# Supplementary Note: A Three-Helix Minibinder Against a Marinobacter Peroxiredoxin

## The two chains and the site

The target was a peroxiredoxin from Marinobacter, and the sequence used may be only one domain of it. The binder was a 74-residue minibinder of three helices, preceded by an N-terminal loop.

Target sequence: MLVILSSDSLQTQGMAMVLSNTMAQQGAKVNVLLCDKAGDLALKSYEAPALKPKDVTPGQMLRGLLKNGGEAKVCALYLPNSDYGKDDLIDGVGVAMPPEMAGQMLNPKMRTFTF

Starting binder sequence: DNDFIADFPPDVQDVIKALASVMIKGDEISEEEQREIRKKFAKAYNRAEKEGDETAIRFLEAMAEFFEKMMDQS

Here is the predicted structure of the unmutated complex.
């Protein structure tokens, strides 16, 4: 399944990551696409206030998802419109090119949720 | 270790797990399943309001909005 996260809201990012990790625990293969401000979650320099109740950031939850077999990529426009390069992304996070994104969005077997 | 929900109150955990199951299922859930999920939301809201648990209330509101959007898409 595909989770598209573009919100700059800490709480929305947290909800998306909580649900993504819970789906993974229930046996789903979760692919995360990070667009716009949400691409910051994948930065090595990422910082955010921790979320209650479990003193954890959305970025920490993303990293946990990757360790447990999830995948994450940033949108192709994220890096060119930022001060960052590919080396600033955490290991294991790639860049989603437009043909790949279109193929996933057109796949009827790929359930997609946006945040 | 993916225990990011363990510190949520048990009733909020039930809501999170139910929502994740609906997202995975891919088919329109039955009216009985929808009713059961709404009962889980009501239970969690009632406890959170009684205890003044504002963190849970805000999280439950966000999850309820997301759930209702999923139901409208079907």
């Amino acid at each position: 399944m595909l989770v598209i996260l573009s919100s700059d809201s800490l709480q929305t990012q947290g909800m998306a990551m909580v649900l993504s990790n819970t789906m993974a625990q229930q046996g789903a293969k979760v692919n995360v696409l990070l667009c716009d401000k949400a691409g910051d979650l994948a930065l090595k320099s990422y910082e955010a206030p921790a979320l209650k109740p479990k003193d954890v950031t959305p970025g920490q939850m993303l990293r946990g998802l990757l360790k447990n077999g999830g995948e994450a990529k940033v949108c192709a426009l994220y890096l060119p419109n930022s001060d960052y390069g590919k080396d600033d992304l955490i290991d294991g996070v790639g860049v989603a090119m437009p043909p790949e994104m279109a193929g996933q969005m057109l796949n009827p077997k790929m359930r997609t949720f946006t945040f | 270790d993916n225990d990011f929900i363990a510190d949520f109150p048990p009733d909020v955990q039930d809501v999170i797990k139910a929502l994740a199951s609906v997202m995975i299922k891919g088919d329109e859930i039955s009216e009985e399943e929808q009713r059961e999920i709404r009962k889980k939301f009501a239970k969690a809201y009632n406890r959170a309001e009684k205890e003044g648990d504002e963190t849970a209330i805000r999280f439950l509101e966000a999850m309820a909005e997301f759930f209702e959007k999923m139901m409208d898409q079907s």

All structures were modelled, and every statement about binding is a prediction drawn from a computed score of the interface, not a measurement.

The site on the target was largely greasy, with charge at its edges. Target helices supplied M15, V18, L19, T22 and M23, and a strand added F113 and F115. Around them lay a loop with K52, P53, K54 and V56, and another with R111. In the starting design, binder helices 1 and 3 covered the greasy centre. The binder's N-terminal loop placed F4 among target residues N21, V56, M61 and G64, and F8 against P53. Helix 2 made no listed contact.

Each round below altered the best design so far, and a change was kept only if the result was predicted to bind better.

## Helix 3 centre and the N-terminal loop

Round 1 made the substitution F66A. F66, on binder helix 3, had lain against target residues L19, F113 and F115. Per the model, F66A probably impaired recognition of the target, so F66 was retained. A66 held no lasting contact with the target. The likely reason is size: alanine is too small to replace the buried surface of a phenylalanine ring.

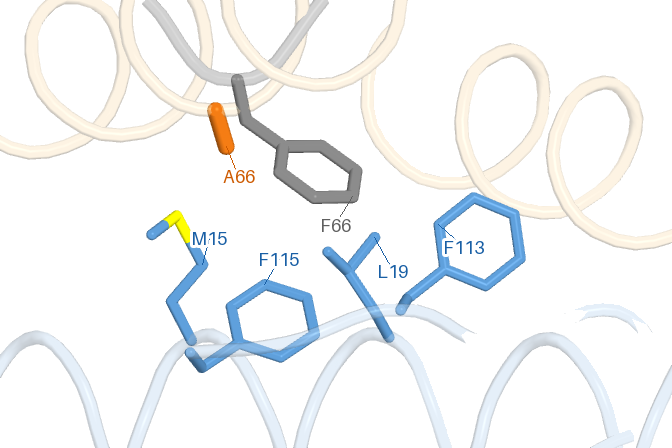
Close-up of F66A, with target residues M15, L19, F113 and F115. Only one of the repeated predictions is pictured each time, with dashes for its possible hydrogen bonds; a bond that most other predictions lack is treated as absent in the text.

Round 2 made D7G in the binder's loop, where D7 had rested against target P53 and K54. D7G was predicted to leave binding to the target unchanged, and the best design so far stayed as it was. G7 kept only slight contact with the same two residues. The aspartate side chain probably contributed little in this setting, even with a lysine close by.

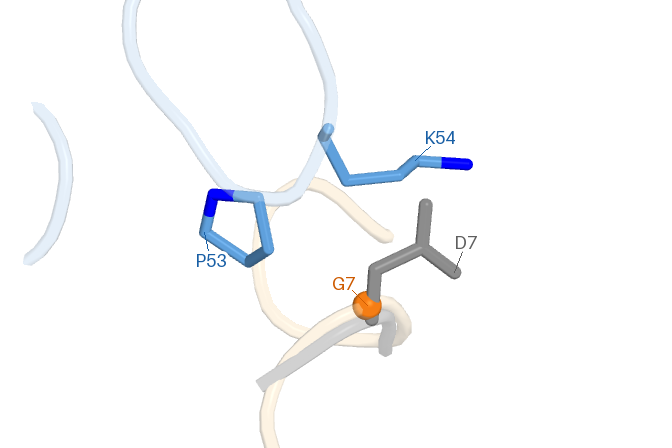
Close-up of D7G, with target residues P53 and K54.

Round 3 combined F8H, D27N, A62G and M63L. F8 had touched target P53, and M63 had touched M15. A62 had only brushed Q11 and M15, while D27 had no lasting contact. Together, the four substitutions probably left the binder binding the target just as tightly, by the model's estimate, and none was carried forward. H8 still met P53, L63 reached L19 as well as M15, and G62 grazed M15 alone. Small gains and losses may have cancelled, but the round could not separate them.

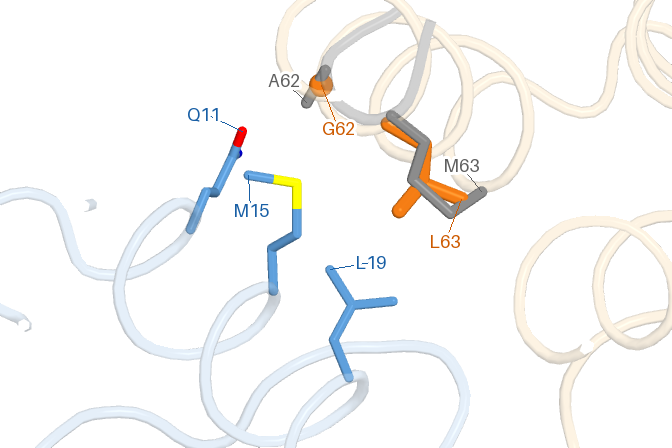
Close-up of M63L and A62G, with target residues Q11, M15 and L19.

## Helix 1 and the first residue

Round 4 made V22L on binder helix 1, at a position with no lasting contact with the target. With V22L, the binder appeared, in the model, to bind the target just as tightly, and V22 was kept. L22 made no lasting contact either, which fits a side chain lying outside the interface.

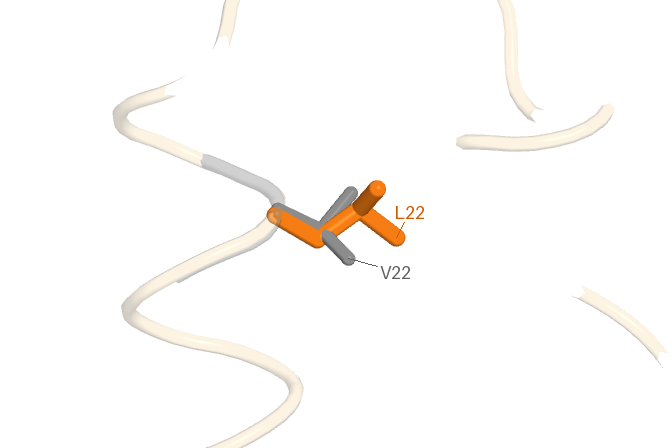
Close-up of V22L, with no target residue close enough to be drawn.

Round 5 made D1S at the start of the binder's loop, where D1 had no lasting contact. Per the model, D1S probably enhanced recognition of the target, and S1 became part of the best design so far. S1 had no lasting contact either, so the contacts do not explain the gain.

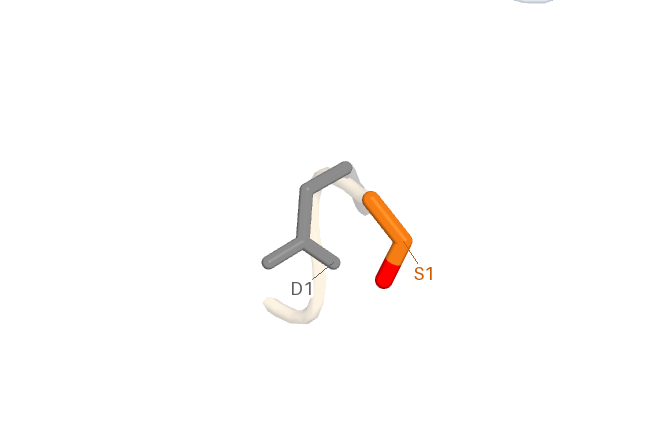
Close-up of D1S, with no target residue close enough to be drawn.

## The lysine loop and its neighbours

Round 6 combined F8Y, T55E, M63H and S74Q. F8 had met target P53, T55 had met K52, and M63 had met M15; S74 had no lasting contact. The set was predicted to strengthen binding to the target, and all four substitutions were carried forward. Y8 stayed against P53, E55 added a salt bridge to K52, and H63 touched both M15 and L19, although F59 lost its contacts with M15 and V18. The new charge pairing is a plausible contributor, but no single substitution can be credited.

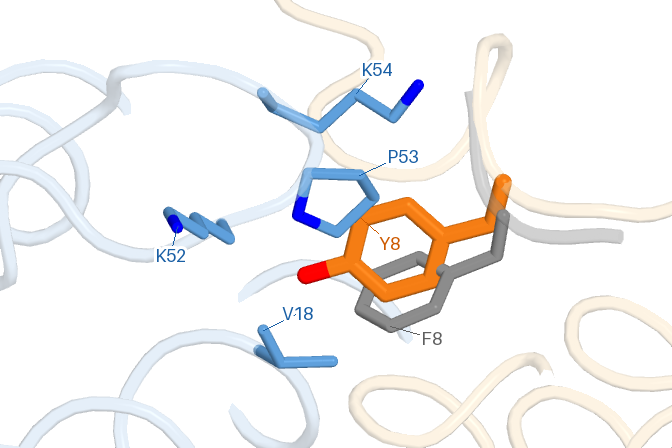
Close-up of F8Y, with target residues V18, K52, P53 and K54.

Round 7 tested E55Q alone, at the residue now paired with target K52. Probably, E55Q left the binder binding the target just as tightly, according to the prediction, and E55 was retained. Q55 still lay against K52 but, being uncharged, gave up the salt bridge. Contact with the lysine may therefore matter about as much as the charge pairing.

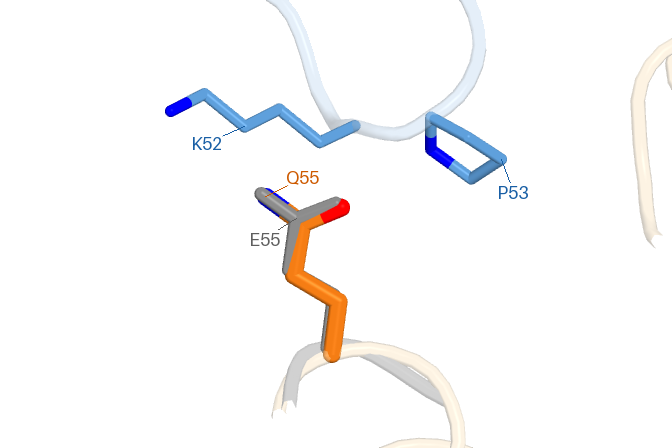
Close-up of E55Q, with target residues K52 and P53.

## Greasy anchors in the loop and helices

Round 8 combined F4T and M23I. F4 had sat among target residues N21, V56, M61 and G64. M23 had touched L19, M23 and F113 of the target, and its backbone had hydrogen-bonded to R111. With both substitutions, the binder appeared to bind the target much less tightly in the model, and neither was kept. The modelled placement was too uncertain for new contacts to be read. Loss of greasy surface at F4 may have contributed, but the two effects were not separated.

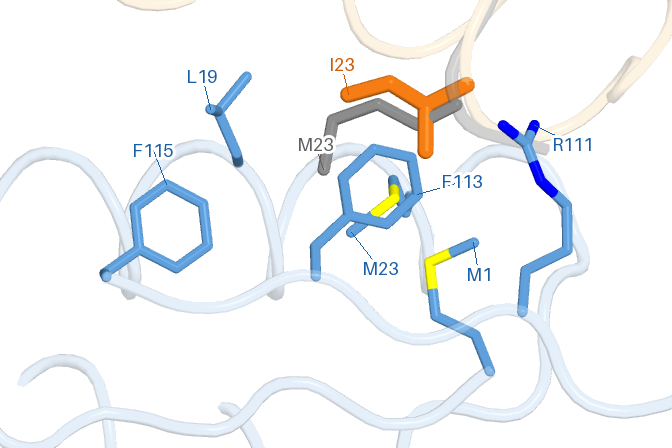
Close-up of M23I, with target residues M1, L19, M23, R111, F113 and F115.

Round 9 made F66M. In the best design so far, F66 touched target M15, L19, F113 and F115. Per the model, F66M probably impaired recognition of the target, and F66 stayed. M66 kept M15, L19 and F115 but lost F113. Methionine is greasy but not aromatic, so it may be a poorer partner for the target's phenylalanines.

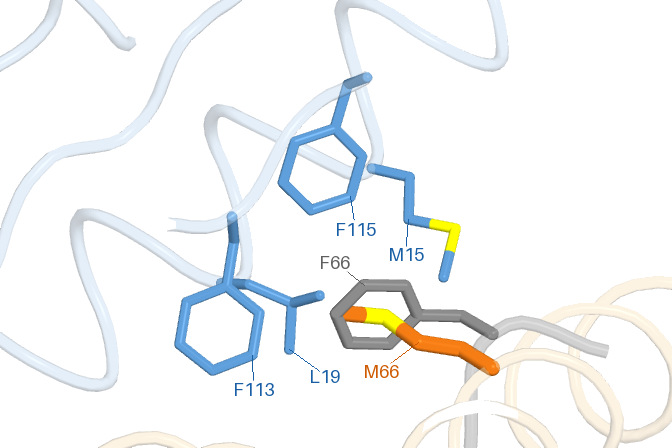
Close-up of F66M, with target residues M15, L19, F113 and F115.

Round 10 combined N2V, D3L, E55R and F66L. The backbone of N2 had hydrogen-bonded to target Q25, which D3 only grazed. E55 had paired with K52, and F66 had its four contacts. The combination was predicted to weaken binding to the target greatly, and it was dropped. Contacts at positions 2 and 3 were unchanged, but R55 lost K52 and L66 kept only F115. Like charges on R55 and K52 would repel, a possible part of the loss alongside the smaller side chain at 66.

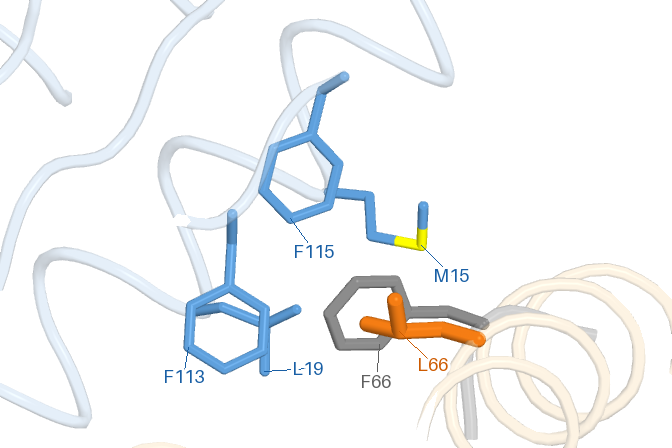
Close-up of F66L, with target residues M15, L19, F113 and F115.

Round 11 combined F4V, D7G, Q34E and F66M. F4 and F66 had the contacts already described, D7 only skimmed target K54, and Q34, on helix 2, touched nothing lastingly. Probably, these substitutions left the binder binding the target less tightly, the model suggested, and none was kept. V4 reached V18, N21 and M61 but lost V56 and G64; M66 lost M15; G7 and E34 gained no firm contact. Smaller or less aromatic side chains at 4 and 66 may both have cost binding, though their shares are unknown.

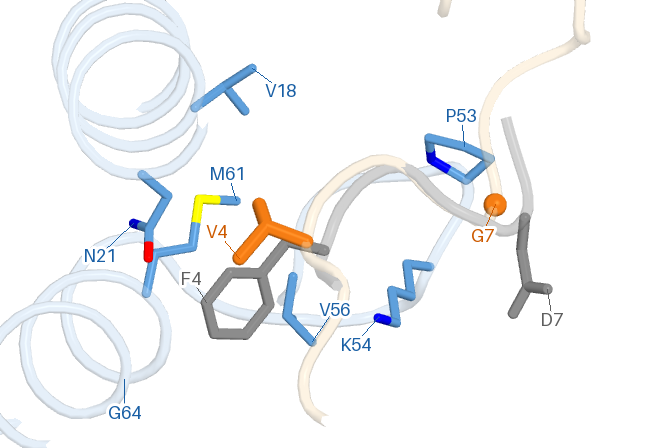
Close-up of F4V and D7G, with target residues V18, N21, P53, K54, V56, M61 and G64.

## Helix 3 beside Q11 and M15

Round 12 combined A62L and K69R. A62 had only grazed target M15, and K69 had no lasting contact. With the pair, the binder appeared to bind the target more tightly in the model, and both substitutions were carried forward. L62 settled against Q11 and M15, while R69 merely skimmed T114. The larger greasy side chain at 62 is the likelier source of the gain, though the pair was not separated.

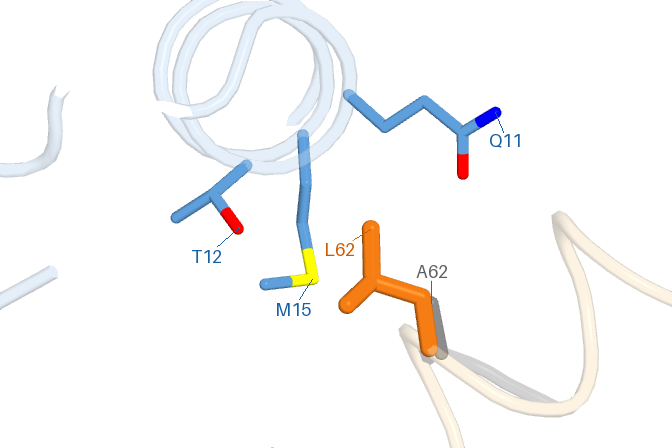
Close-up of A62L, with target residues Q11, T12 and M15.

Round 13 combined L62V and M70L. L62 had touched target Q11 and M15, and M70 had touched F113. Per the model, the pair probably impaired recognition of the target, and L62 and M70 were retained. V62 and L70 kept those contacts, but the unaltered F66 lost F113. Slightly poorer filling by the smaller valine is one possible reason.

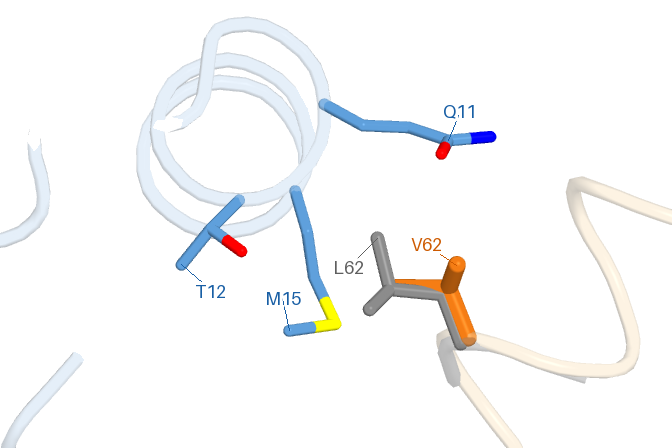
Close-up of L62V, with target residues Q11, T12 and M15.

## The R111 edge and the outer face of helix 3

Round 14 combined I24M and G26H. I24 had lain against target M23, Q26 and A28, with a backbone hydrogen bond to R111, which G26 only grazed. The pair was predicted to leave binding to the target unchanged, and neither was kept. H26 now lay against R111, and the backbone hydrogen bond to R111 passed from residue 24 to K25. Backbone hydrogen bonds from D3 to K54 and from S21 to Q26 were lost, so gains and losses may have balanced.

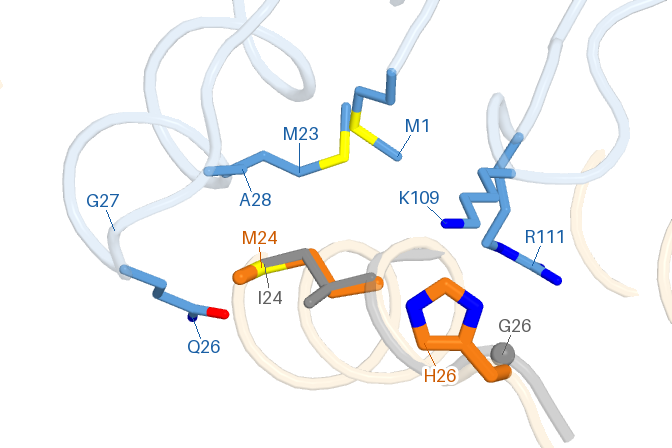
Close-up of I24M and G26H, with target residues M1, M23, Q26, G27, A28, K109 and R111.

Round 15 made R58D on helix 3, where R58 had no lasting contact in the best design so far. Probably, R58D left the binder binding the target just as tightly, by prediction, and R58 stayed. D58 also lacked lasting contact, so even a reversal of charge had little to act on.

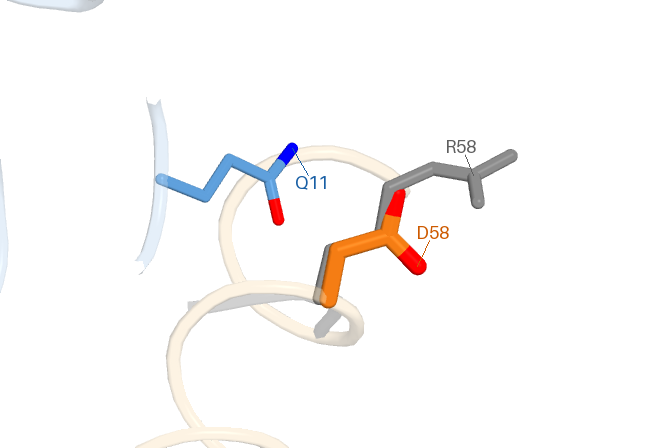
Close-up of R58D, with target residue Q11.

## The F113 and F115 patch

Round 16 combined S1G, Y8F, E55L and F66V. S1 had only grazed target N68, Y8 had met P53, E55 had paired with K52, and F66 had its four contacts. With this set, the binder appeared to bind the target much less tightly in the model, and it was dropped. V66 lost F115, and L55 touched K52 and P53 without a salt bridge. The smaller side chain at 66 probably contributed, but its share was not isolated.

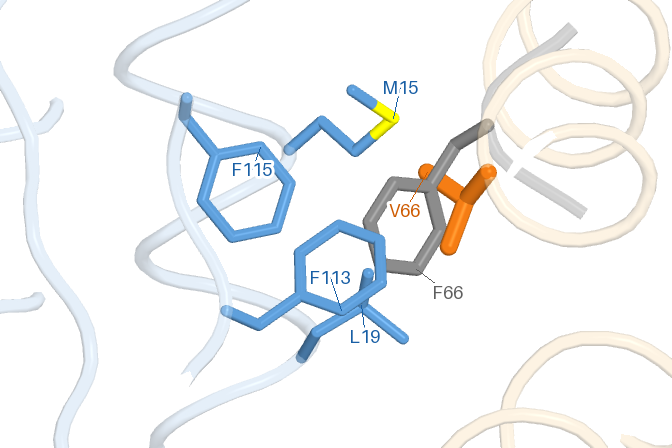
Close-up of F66V, with target residues M15, L19, F113 and F115.

Round 17 made F66L alone, at the residue touching M15, L19, F113 and F115. Per the model, F66L probably impaired recognition of the target, and F66 was retained. L66 kept only F115. Leucine is greasy, but it is smaller than phenylalanine and lacks a ring.

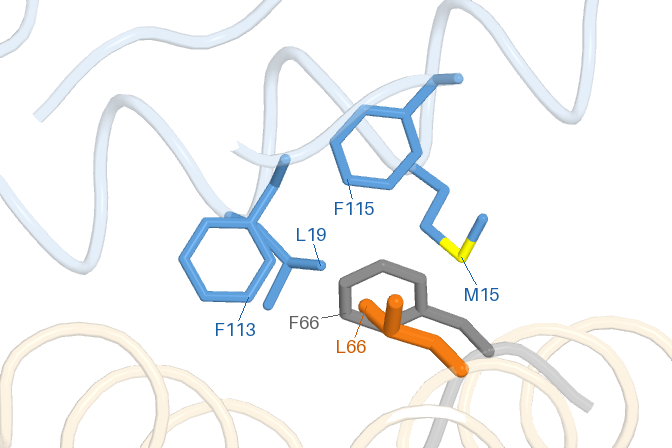
Close-up of F66L, with target residues M15, L19, F113 and F115.

Round 18 combined R58D and F66L. R58 had no lasting contact, and F66 had its usual four. The pair was predicted to weaken binding to the target, and the best design so far stood. D58 just grazed Q11, and L66 again kept only F115. Since R58D alone had changed little and F66L alone had done harm, the leucine probably accounts for the loss.

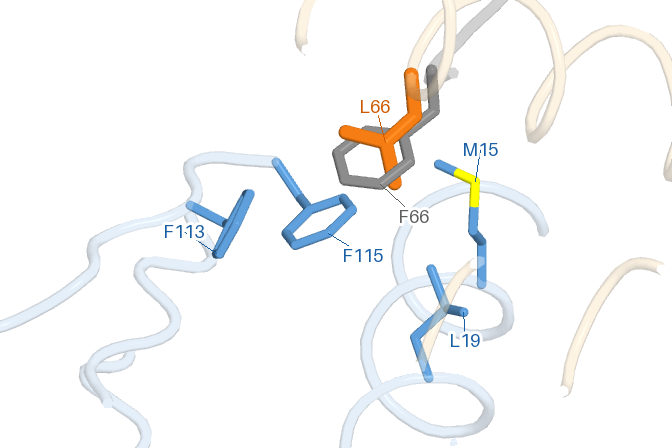
Close-up of F66L, made together with R58D, with target residues M15, L19, F113 and F115.

## The best design overall

The best design overall was the one reached in round 12. It carried D1S, F8Y, T55E, A62L, M63H, K69R and S74Q, and was predicted to bind far more tightly than the starting design.

Final binder sequence: SNDFIADYPPDVQDVIKALASVMIKGDEISEEEQREIRKKFAKAYNRAEKEGDEEAIRFLELHAEFFERMMDQQ

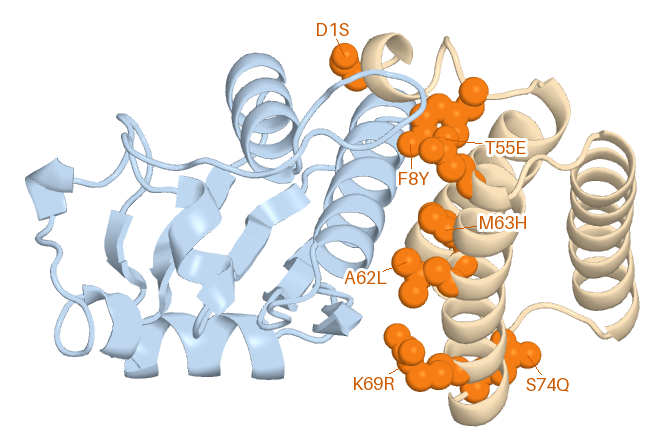
The whole final complex, with the target pale blue, the binder pale orange and the side chains that differ from the start shown as orange spheres.

## What this target wants from a binder

The clearest preference was at binder position 66, facing target M15, L19, F113 and F115. The predictions favor phenylalanine there: alanine, methionine and leucine each did worse alone, and valine appeared in a much weaker combination. Greasy character alone was not enough.

Nearby, they favor a side chain at position 62 large enough to cover Q11 and M15. Leucine arrived with a gain and valine with a loss, but each had a companion substitution. Histidine at 63 also came with a gain, its own effect unresolved.

F4 and M23 are best left in place, since the combinations that replaced them lost binding, though neither was tested alone. Next to P53, tyrosine at position 8 belonged to an improved set, but its share is unknown.

Facing K52, position 55 suits glutamate, and glutamine served about as well. Arginine and leucine appeared there only in much weaker combinations, so a positive charge beside this lysine is a reasonable thing to avoid, not a proven fault. Positions 22 and 58, away from firm contact, tolerated change, whereas D1S showed that a residue without lasting contact can still shift the prediction.